Q: The target is a bacterial nucleotidyltransferase domain-containing protein: MDKLKRAIECIKKYNPEKIILFSSYACGEIDEYSNMNFVVIKRTDKRFLERLIEVVKFIDNDLGHVNIFVYTPEEFEDMIKTANPFILQALKEGKVVYELEKENQNTVK

The starting nanobody, numbered sequentially, is: QVQLVESGGGLVQAGGSLRLSCAASGSISSFYVMGWYRQAPGKQRELVATITSLDVIDYADSVKGRFTISRDNAKNTVYLQMNSLKPEDTAVYYCRHRQLRIIRSVDYWGQGTQVTVSS

The predicted pose of the binder on its target:
């Protein structure tokens, strides 16, 4: 099974708003040892480290090289606005690989 | 830009089957979601099924086990096989192509195809 697809399916169990892949996987130049770096956008009132503890429970042990960073939509937007170097790199190199569908359309965000 | 053409709707007896098709053309990005929403009279447009360019599939609970989404990458076409149709499935079915973007994804919609399930 494609490791990228498996990783996305694992992270989906956390019910995120959006999953952004950045690194060699986002460029399509993938090998067995490449790290998968994910920025995960999740609406939550949990603290940053608590989010990581929650999402890691869904990650299969044999996926290996997976790094996950969980931000709220507001945190992500603020980090863009303040030119956070990590988020700017994710914007430059990242690809959205999953986005939560709304059950009903025309909902204002 | 992306253009979508749906086909395959119609009138069918309860318990019957239909297969919807949605052909996409234009500037298709590498990372997208295609699928189907439906809208019955007086109701909001609701999710039916989606498939990503990485073949990650999602179904609404109301259609799981009865509907199957698939795609033909060579034809840029997605299909919805609808089996065991119920009168509650009666709606206009809209194909949606979403180009996934970090800031704001872009949606393109088909014109819709009517599915009517008679009892």
């Amino acid at each position: 099974m494609d490791k990228l697809k498996r990783a996305i399916e694992c992270i989906k169990k956390y019910n995120p708003e959006k999953i952004i892949l950045f690194s060699s996987y986002a460029c399509g130049e993938i090998d067995e040892y490449s790290n998968m770096n994910f920025v995960v956008i999740k609406r939550t009132d949990k603290r940053f480290l608590e989010r990581l503890i929650e999402v890691v429970k869904f990650i299969d042990n044999d996926l290996g090289h997976v790094n996950i960073f969980v931000y709220t939509p507001e945190e992500f937007e603020d980090m863009i606005k303040t030119a956070n170097p990590f988020i700017l790199q994710a914007l430059k190199e990242g690809k959205v690989v999953y986005e939560l569908e709304k059950e009903n359309q025309n909902t204002v965000k | 830009q992306v253009q979508l053409v749906e086909s395959g709707g119609g009138l069918v007896q309860a318990g019957g089957s239909l297969r919807l098709s949605c052909a996409a053309s234009g500037s298709i990005s590498s990372f997208y979601v295609m699928g189907w929403y439906r809208q019955a009279p007086g109701k909001q447009r609701e999710l039916v099924a989606t498939i990503t360019s990485l073949d990650v599939i999602d179904y609404a609970d109301s259609v799981k086990g009865r509907f199957t989404i698939s795609r033909d990458n060579a034809k840029n076409t997605v299909y919805l096989q609808m089996n065991s149709l119920k009168p509650e499935d009666t709606a206009v079915y809209y194909c949606r192509h979403r180009q996934l973007r970090i800031i704001r994804s872009v949606d393109y919609w088909g014109q819709g195809t009517q599915v009517t399930v008679s009892s």

A: All structures and binding effects here are computed, and no binder has been made or tested.

Q: What does Arg98→Ile do in the binder's CDR3?

A: Arg98 forms salt bridges with target Glu99 and Glu101. The edit is predicted to impair binding severely. No reliable pose emerges, probably because isoleucine cannot pair with these acids.

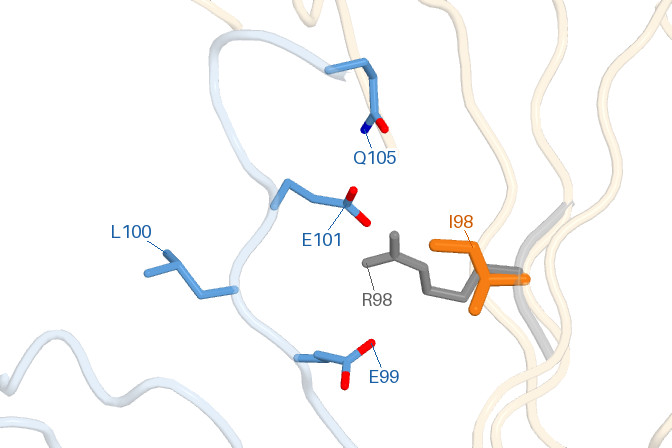
Arg98→Ile overlaid on the baseline pose near target Glu99 and Glu101, with the old side chain gray, the new orange and target residues blue. In every panel, a dashed line is a polar contact in that particular model; some don't hold up in repeat predictions, and the text doesn't count them.

Q: And Leu100→Ile with Ile102→Tyr, in the same loop?

A: Leu100 rests against target Val96 and Glu99. Ile102 touches target Ile20, Phe76, Leu91, Gly94 and Val96, and its backbone hydrogen-bonds to Lys18. The pair is expected to hurt badly. The binder's placement becomes uncertain, and neither edit can be singled out.

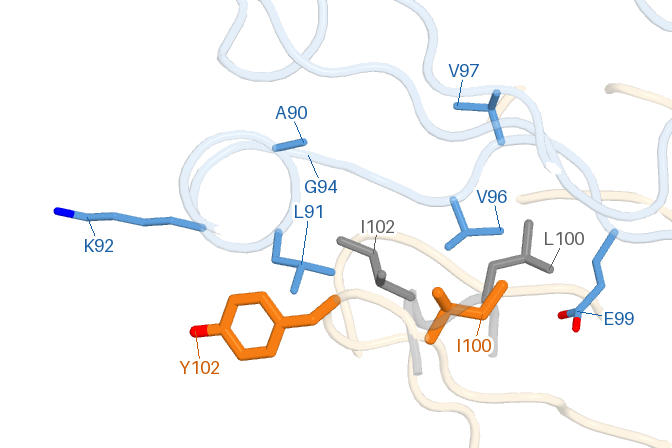
Leu100→Ile and Ile102→Tyr near target Leu91, Val96 and Glu99.

Q: How does Arg96→Ile fare?

A: This CDR3 arginine also forms a salt bridge with target Glu101. Replacing it is predicted to diminish binding sharply. No dependable pose remains, suggesting that Arg98 alone is not enough.

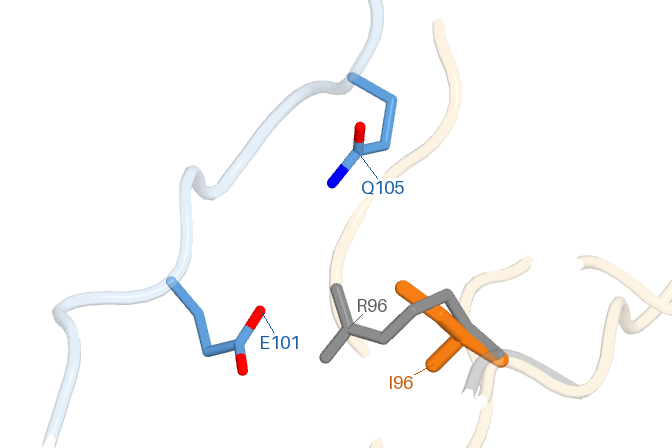
Arg96→Ile overlaid on the baseline pose near target Glu101 and Gln105.

Q: What about Arg98→Ser?

A: Arg98 bridges target Glu99 and Glu101, and serine is predicted to impair binding greatly. The complex is again poorly defined; polarity without charge or reach seems insufficient.

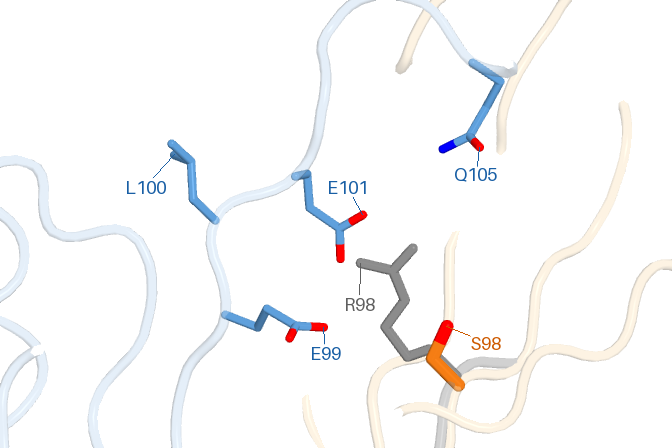
Arg98→Ser overlaid on the baseline pose near target Glu99 and Glu101.

Q: Suppose a candidate combines Val33→Arg in CDR1 with Asp55→Trp in CDR2?

A: Val33 grazes target Glu101, and Asp55's backbone hydrogen-bonds to target Lys5. Together the edits are expected to hurt. Arg33 gains salt bridges to both target glutamates, but Trp55 merely leans on Lys5, and binder Tyr37 loses its bonds to target Lys102 and Gln105. Added bulk may disturb existing contacts.

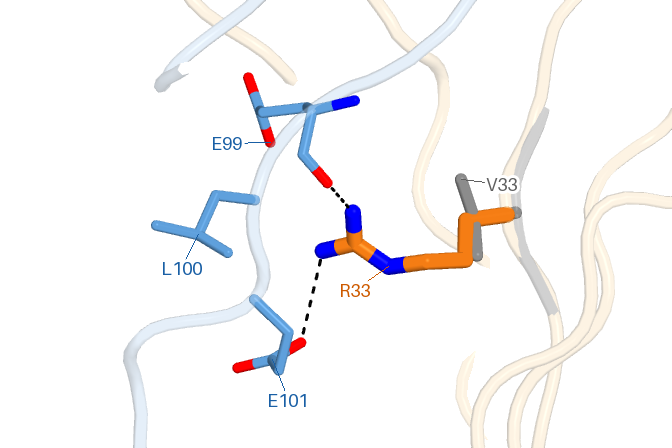
Val33→Arg near target Glu99 and Glu101.

Q: What happens with Arg96→Asp?

A: Arg96 pairs with target Glu101. Reversing its charge is predicted to diminish binding drastically. No trustworthy pose is found, plausibly because the two acids repel.

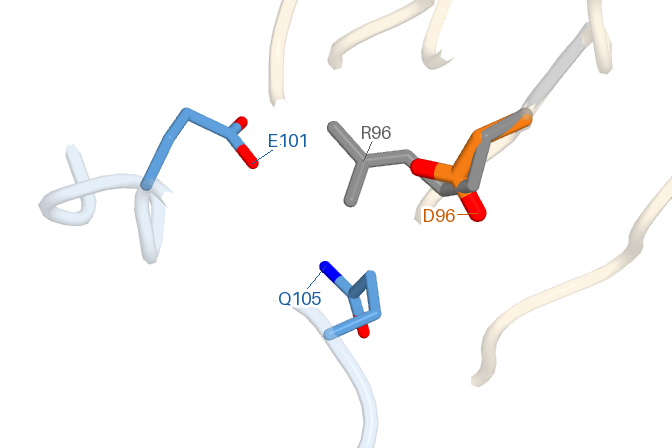
Arg96→Asp overlaid on the baseline pose near target Glu101 and Gln105.

Q: And Ile102→Gln?

A: Ile102 occupies the largely nonpolar patch around target Leu91. Glutamine is predicted to impair binding. It hydrogen-bonds to the backbone of target Leu91 and Gly94 but loses Ile20 and Phe76, so the new bonds apparently fail to repay the lost packing.

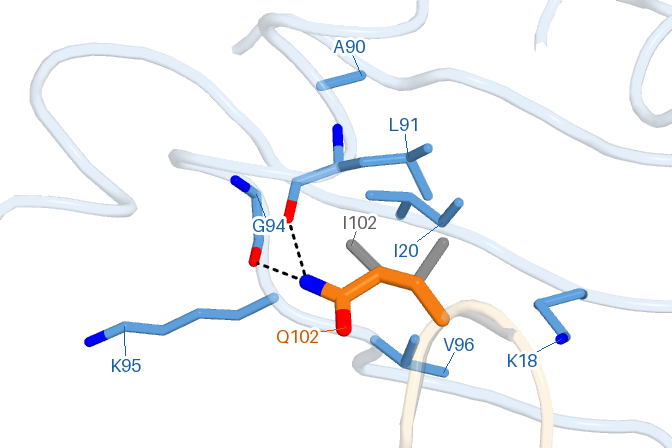
Ile102→Gln near target Ile20, Leu91, Gly94 and Val96.

Q: What of Phe31→Ala in CDR1 with Val56→Ile in CDR2?

A: Phe31 lies against target Lys95 and Val97, and Val56 against target Lys5 and Lys12. This candidate is predicted to improve binding and becomes the baseline. Ala31 makes little contact, while Ile56 also reaches Ile8 and Glu9 on the target helix. Binder Arg101 gains a backbone bond to target Lys18. Fuller helix packing may contribute, though neither edit is isolated.

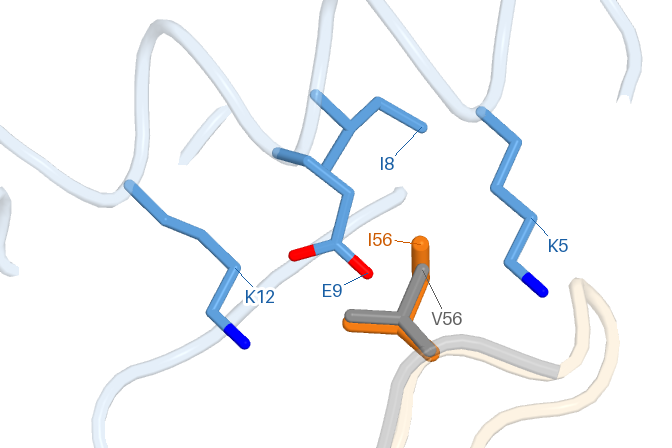
Val56→Ile near target Lys5, Ile8, Glu9 and Lys12.

Q: How about Ser30→Asp in CDR1 with Ser105→Asn in CDR3?

A: Ser30 brushes target Lys95, and Ser105 hydrogen-bonds to target Glu99. These edits are expected to hurt. Asp30 gains a salt bridge to Lys95 and Asn105 keeps the hydrogen bond, but binder Arg98 and Leu100 lose Glu99. That disruption may outweigh the gain.

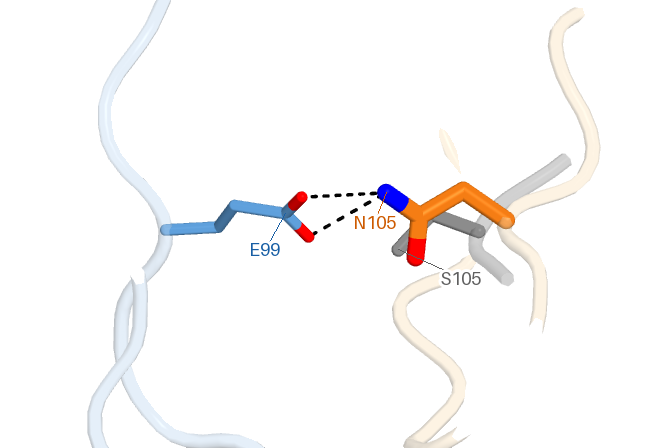
Ser105→Asn beside target Glu99.

Q: What comes of Asp55→Gly, Arg101→Gly, Ile102→Phe and Val106→Ile together?

A: Asp55 bonds to target Lys5 and Arg101 to target Lys18, both through their backbones. Ile102 sits in the nonpolar patch, and Val106, also in CDR3, has no lasting contact. The set is predicted to boost binding and becomes the baseline. Phe102 adds target Lys95, and binder Ile103 gains target Phe76 and Ile80. Gly101 keeps its bond, Gly55 only skims Lys5, and Ile106 stays clear. Better filling of the patch could explain it, but no single edit can be credited.

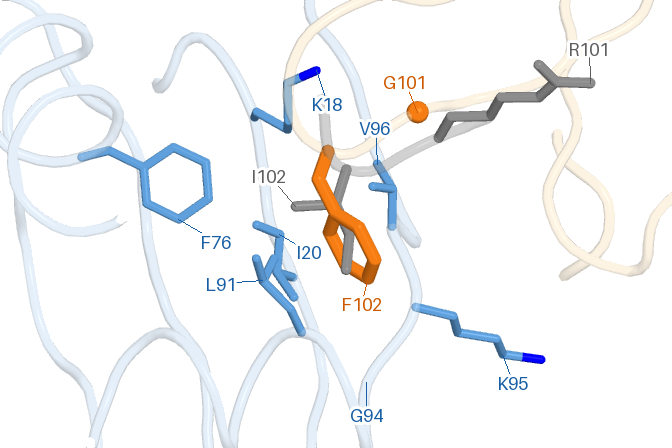
Ile102→Phe and Arg101→Gly near target Lys18, Ile20, Phe76 and Leu91.

Q: And Val33→Thr?

A: Val33 has only glancing contact with target Glu101. Threonine is expected to help and is carried into the baseline. It is equally peripheral, though binder Leu47 now meets Glu101. The contacts do not really explain the gain.

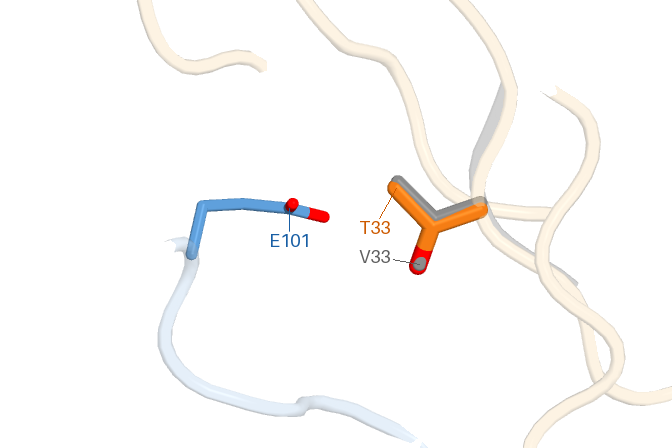
Val33→Thr beside target Glu101.

Q: What does Phe102→Tyr do?

A: Phe102 covers the patch from target Ile20 to Val96. Predicted binding is essentially unchanged, so the baseline stands. Tyrosine keeps most of the packing and hydrogen-bonds to the backbone of target Leu91, Gly94 and Lys95, perhaps just repaying the burial of its hydroxyl. This tolerance casts suspicion on Leu100→Ile in the earlier pair, although the background differs.

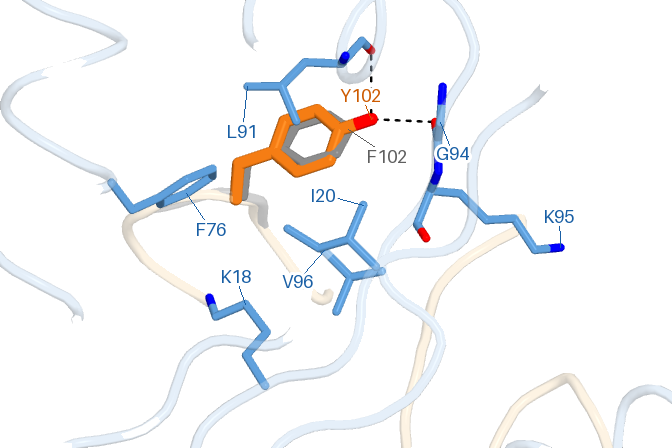
Phe102→Tyr near target Leu91, Gly94 and Lys95.

Q: And Thr52→Asp in CDR2 with Phe102→Val?

A: Thr52 scarcely meets target Val97, while Phe102 fills the patch. The combination is predicted to impair binding heavily. Asp52 gains nothing, and Val102 loses target Ile20, Gly94 and Lys95. Valine may be too small, though an unpaired charge at 52 could also matter.

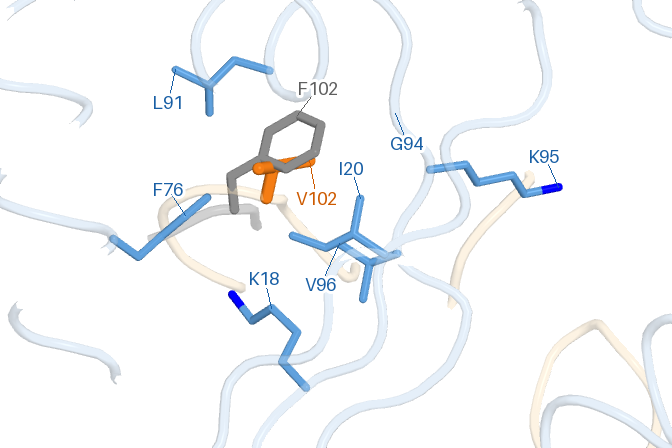
Phe102→Val near target Ile20, Phe76, Leu91 and Val96.

Q: What about Arg96→Tyr with Gly101→Leu?

A: Arg96 holds target Glu101, and Gly101's backbone bonds to target Lys18. This candidate is expected to hurt greatly. It has no convincing pose, as with the other Arg96 replacements, though leucine may share the blame.

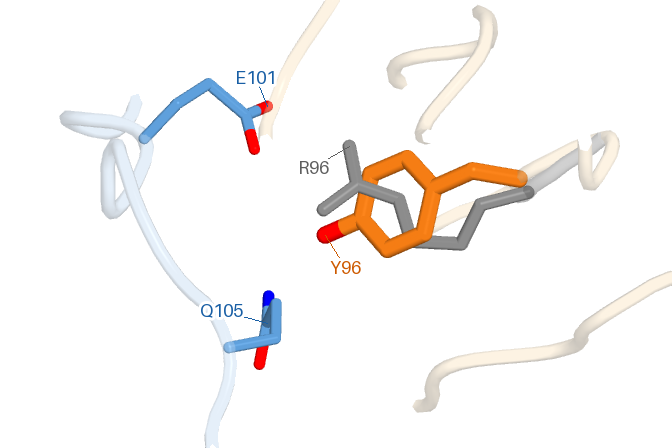
Arg96→Tyr overlaid on the baseline pose near target Glu101 and Gln105.

Q: How do Ser53→Asp, Gly55→Asp, Ile56→Val and Phe102→Ile fare together?

A: In CDR2, Ser53 grazes target Lys95, Gly55's backbone now bonds to target Lys5, and Ile56 lines the helix; Phe102 occupies the patch. Binding is predicted to stay about level, and the baseline remains. Asp53 forms a salt bridge with Lys95 and Asp55 keeps the backbone bond, while Val56 and Ile102 touch less of the target. Gains and losses may cancel.

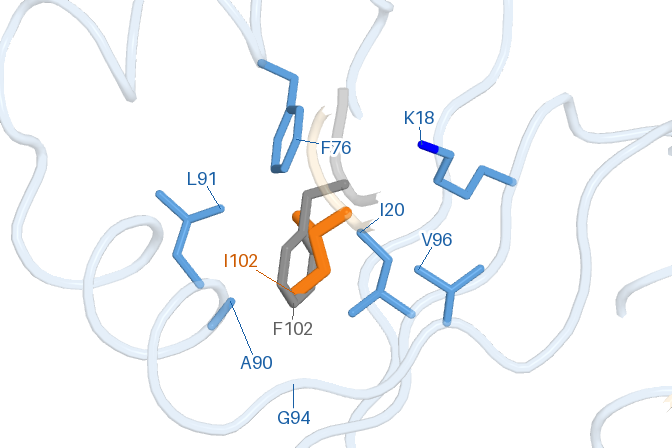
Phe102→Ile near target Ile20, Phe76, Leu91 and Val96.

Q: And Arg98→Lys?

A: Arg98 pairs with target Glu99 and Glu101. Lysine is predicted to diminish binding. Both salt bridges survive, but binder Leu47 and Thr50 lose Glu101, and Tyr37 loses its bond to target Gln105. Charge seems to preserve the pose, while arginine's broader tip may organize the site better.

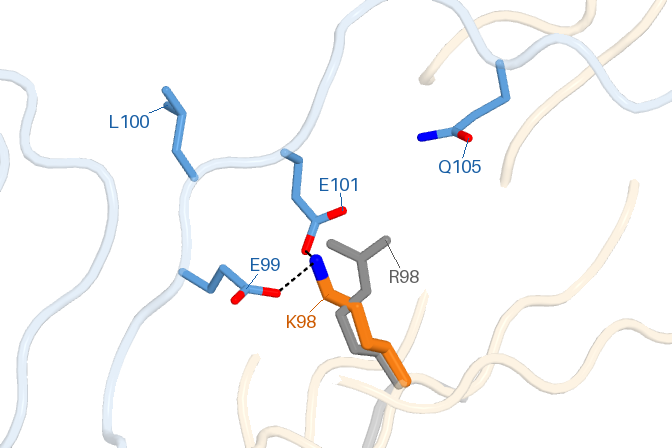
Arg98→Lys near target Glu99 and Glu101.

Q: Which design comes out best?

A: The baseline carrying Phe31→Ala, Val33→Thr, Asp55→Gly, Val56→Ile, Arg101→Gly, Ile102→Phe and Val106→Ile is predicted to improve binding greatly over the start: QVQLVESGGGLVQAGGSLRLSCAASGSISSAYTMGWYRQAPGKQRELVATITSLGIIDYADSVKGRFTISRDNAKNTVYLQMNSLKPEDTAVYYCRHRQLGFIRSIDYWGQGTQVTVSS

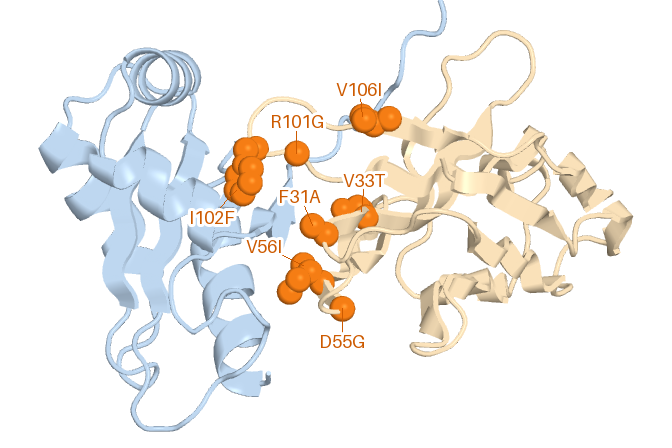
The final complex, with the target pale blue, the binder pale orange and the changed side chains as orange spheres.

Q: What does this target want from a binder?

A: The predictions favor arginines at binder positions 96 and 98, facing target Glu101 and Glu99. Position 102 suits a sizeable hydrophobic or aromatic side chain (Phe, Tyr or Ile) against target Ile20, Phe76, Leu91 and Val96. The best design also has Thr33, Ile56 along the target helix and Asp58 paired with target Lys12. It retains Leu100 and Ser105 beside target Glu99, and framework Tyr37, Arg45 and Leu47 along the target's tail.

The predictions argue against replacing either arginine, even with lysine at 98, and against glutamine or possibly valine at 102. Extra salt bridges bring no predicted net gain in the combinations tried, so they seem a poor trade for existing contacts.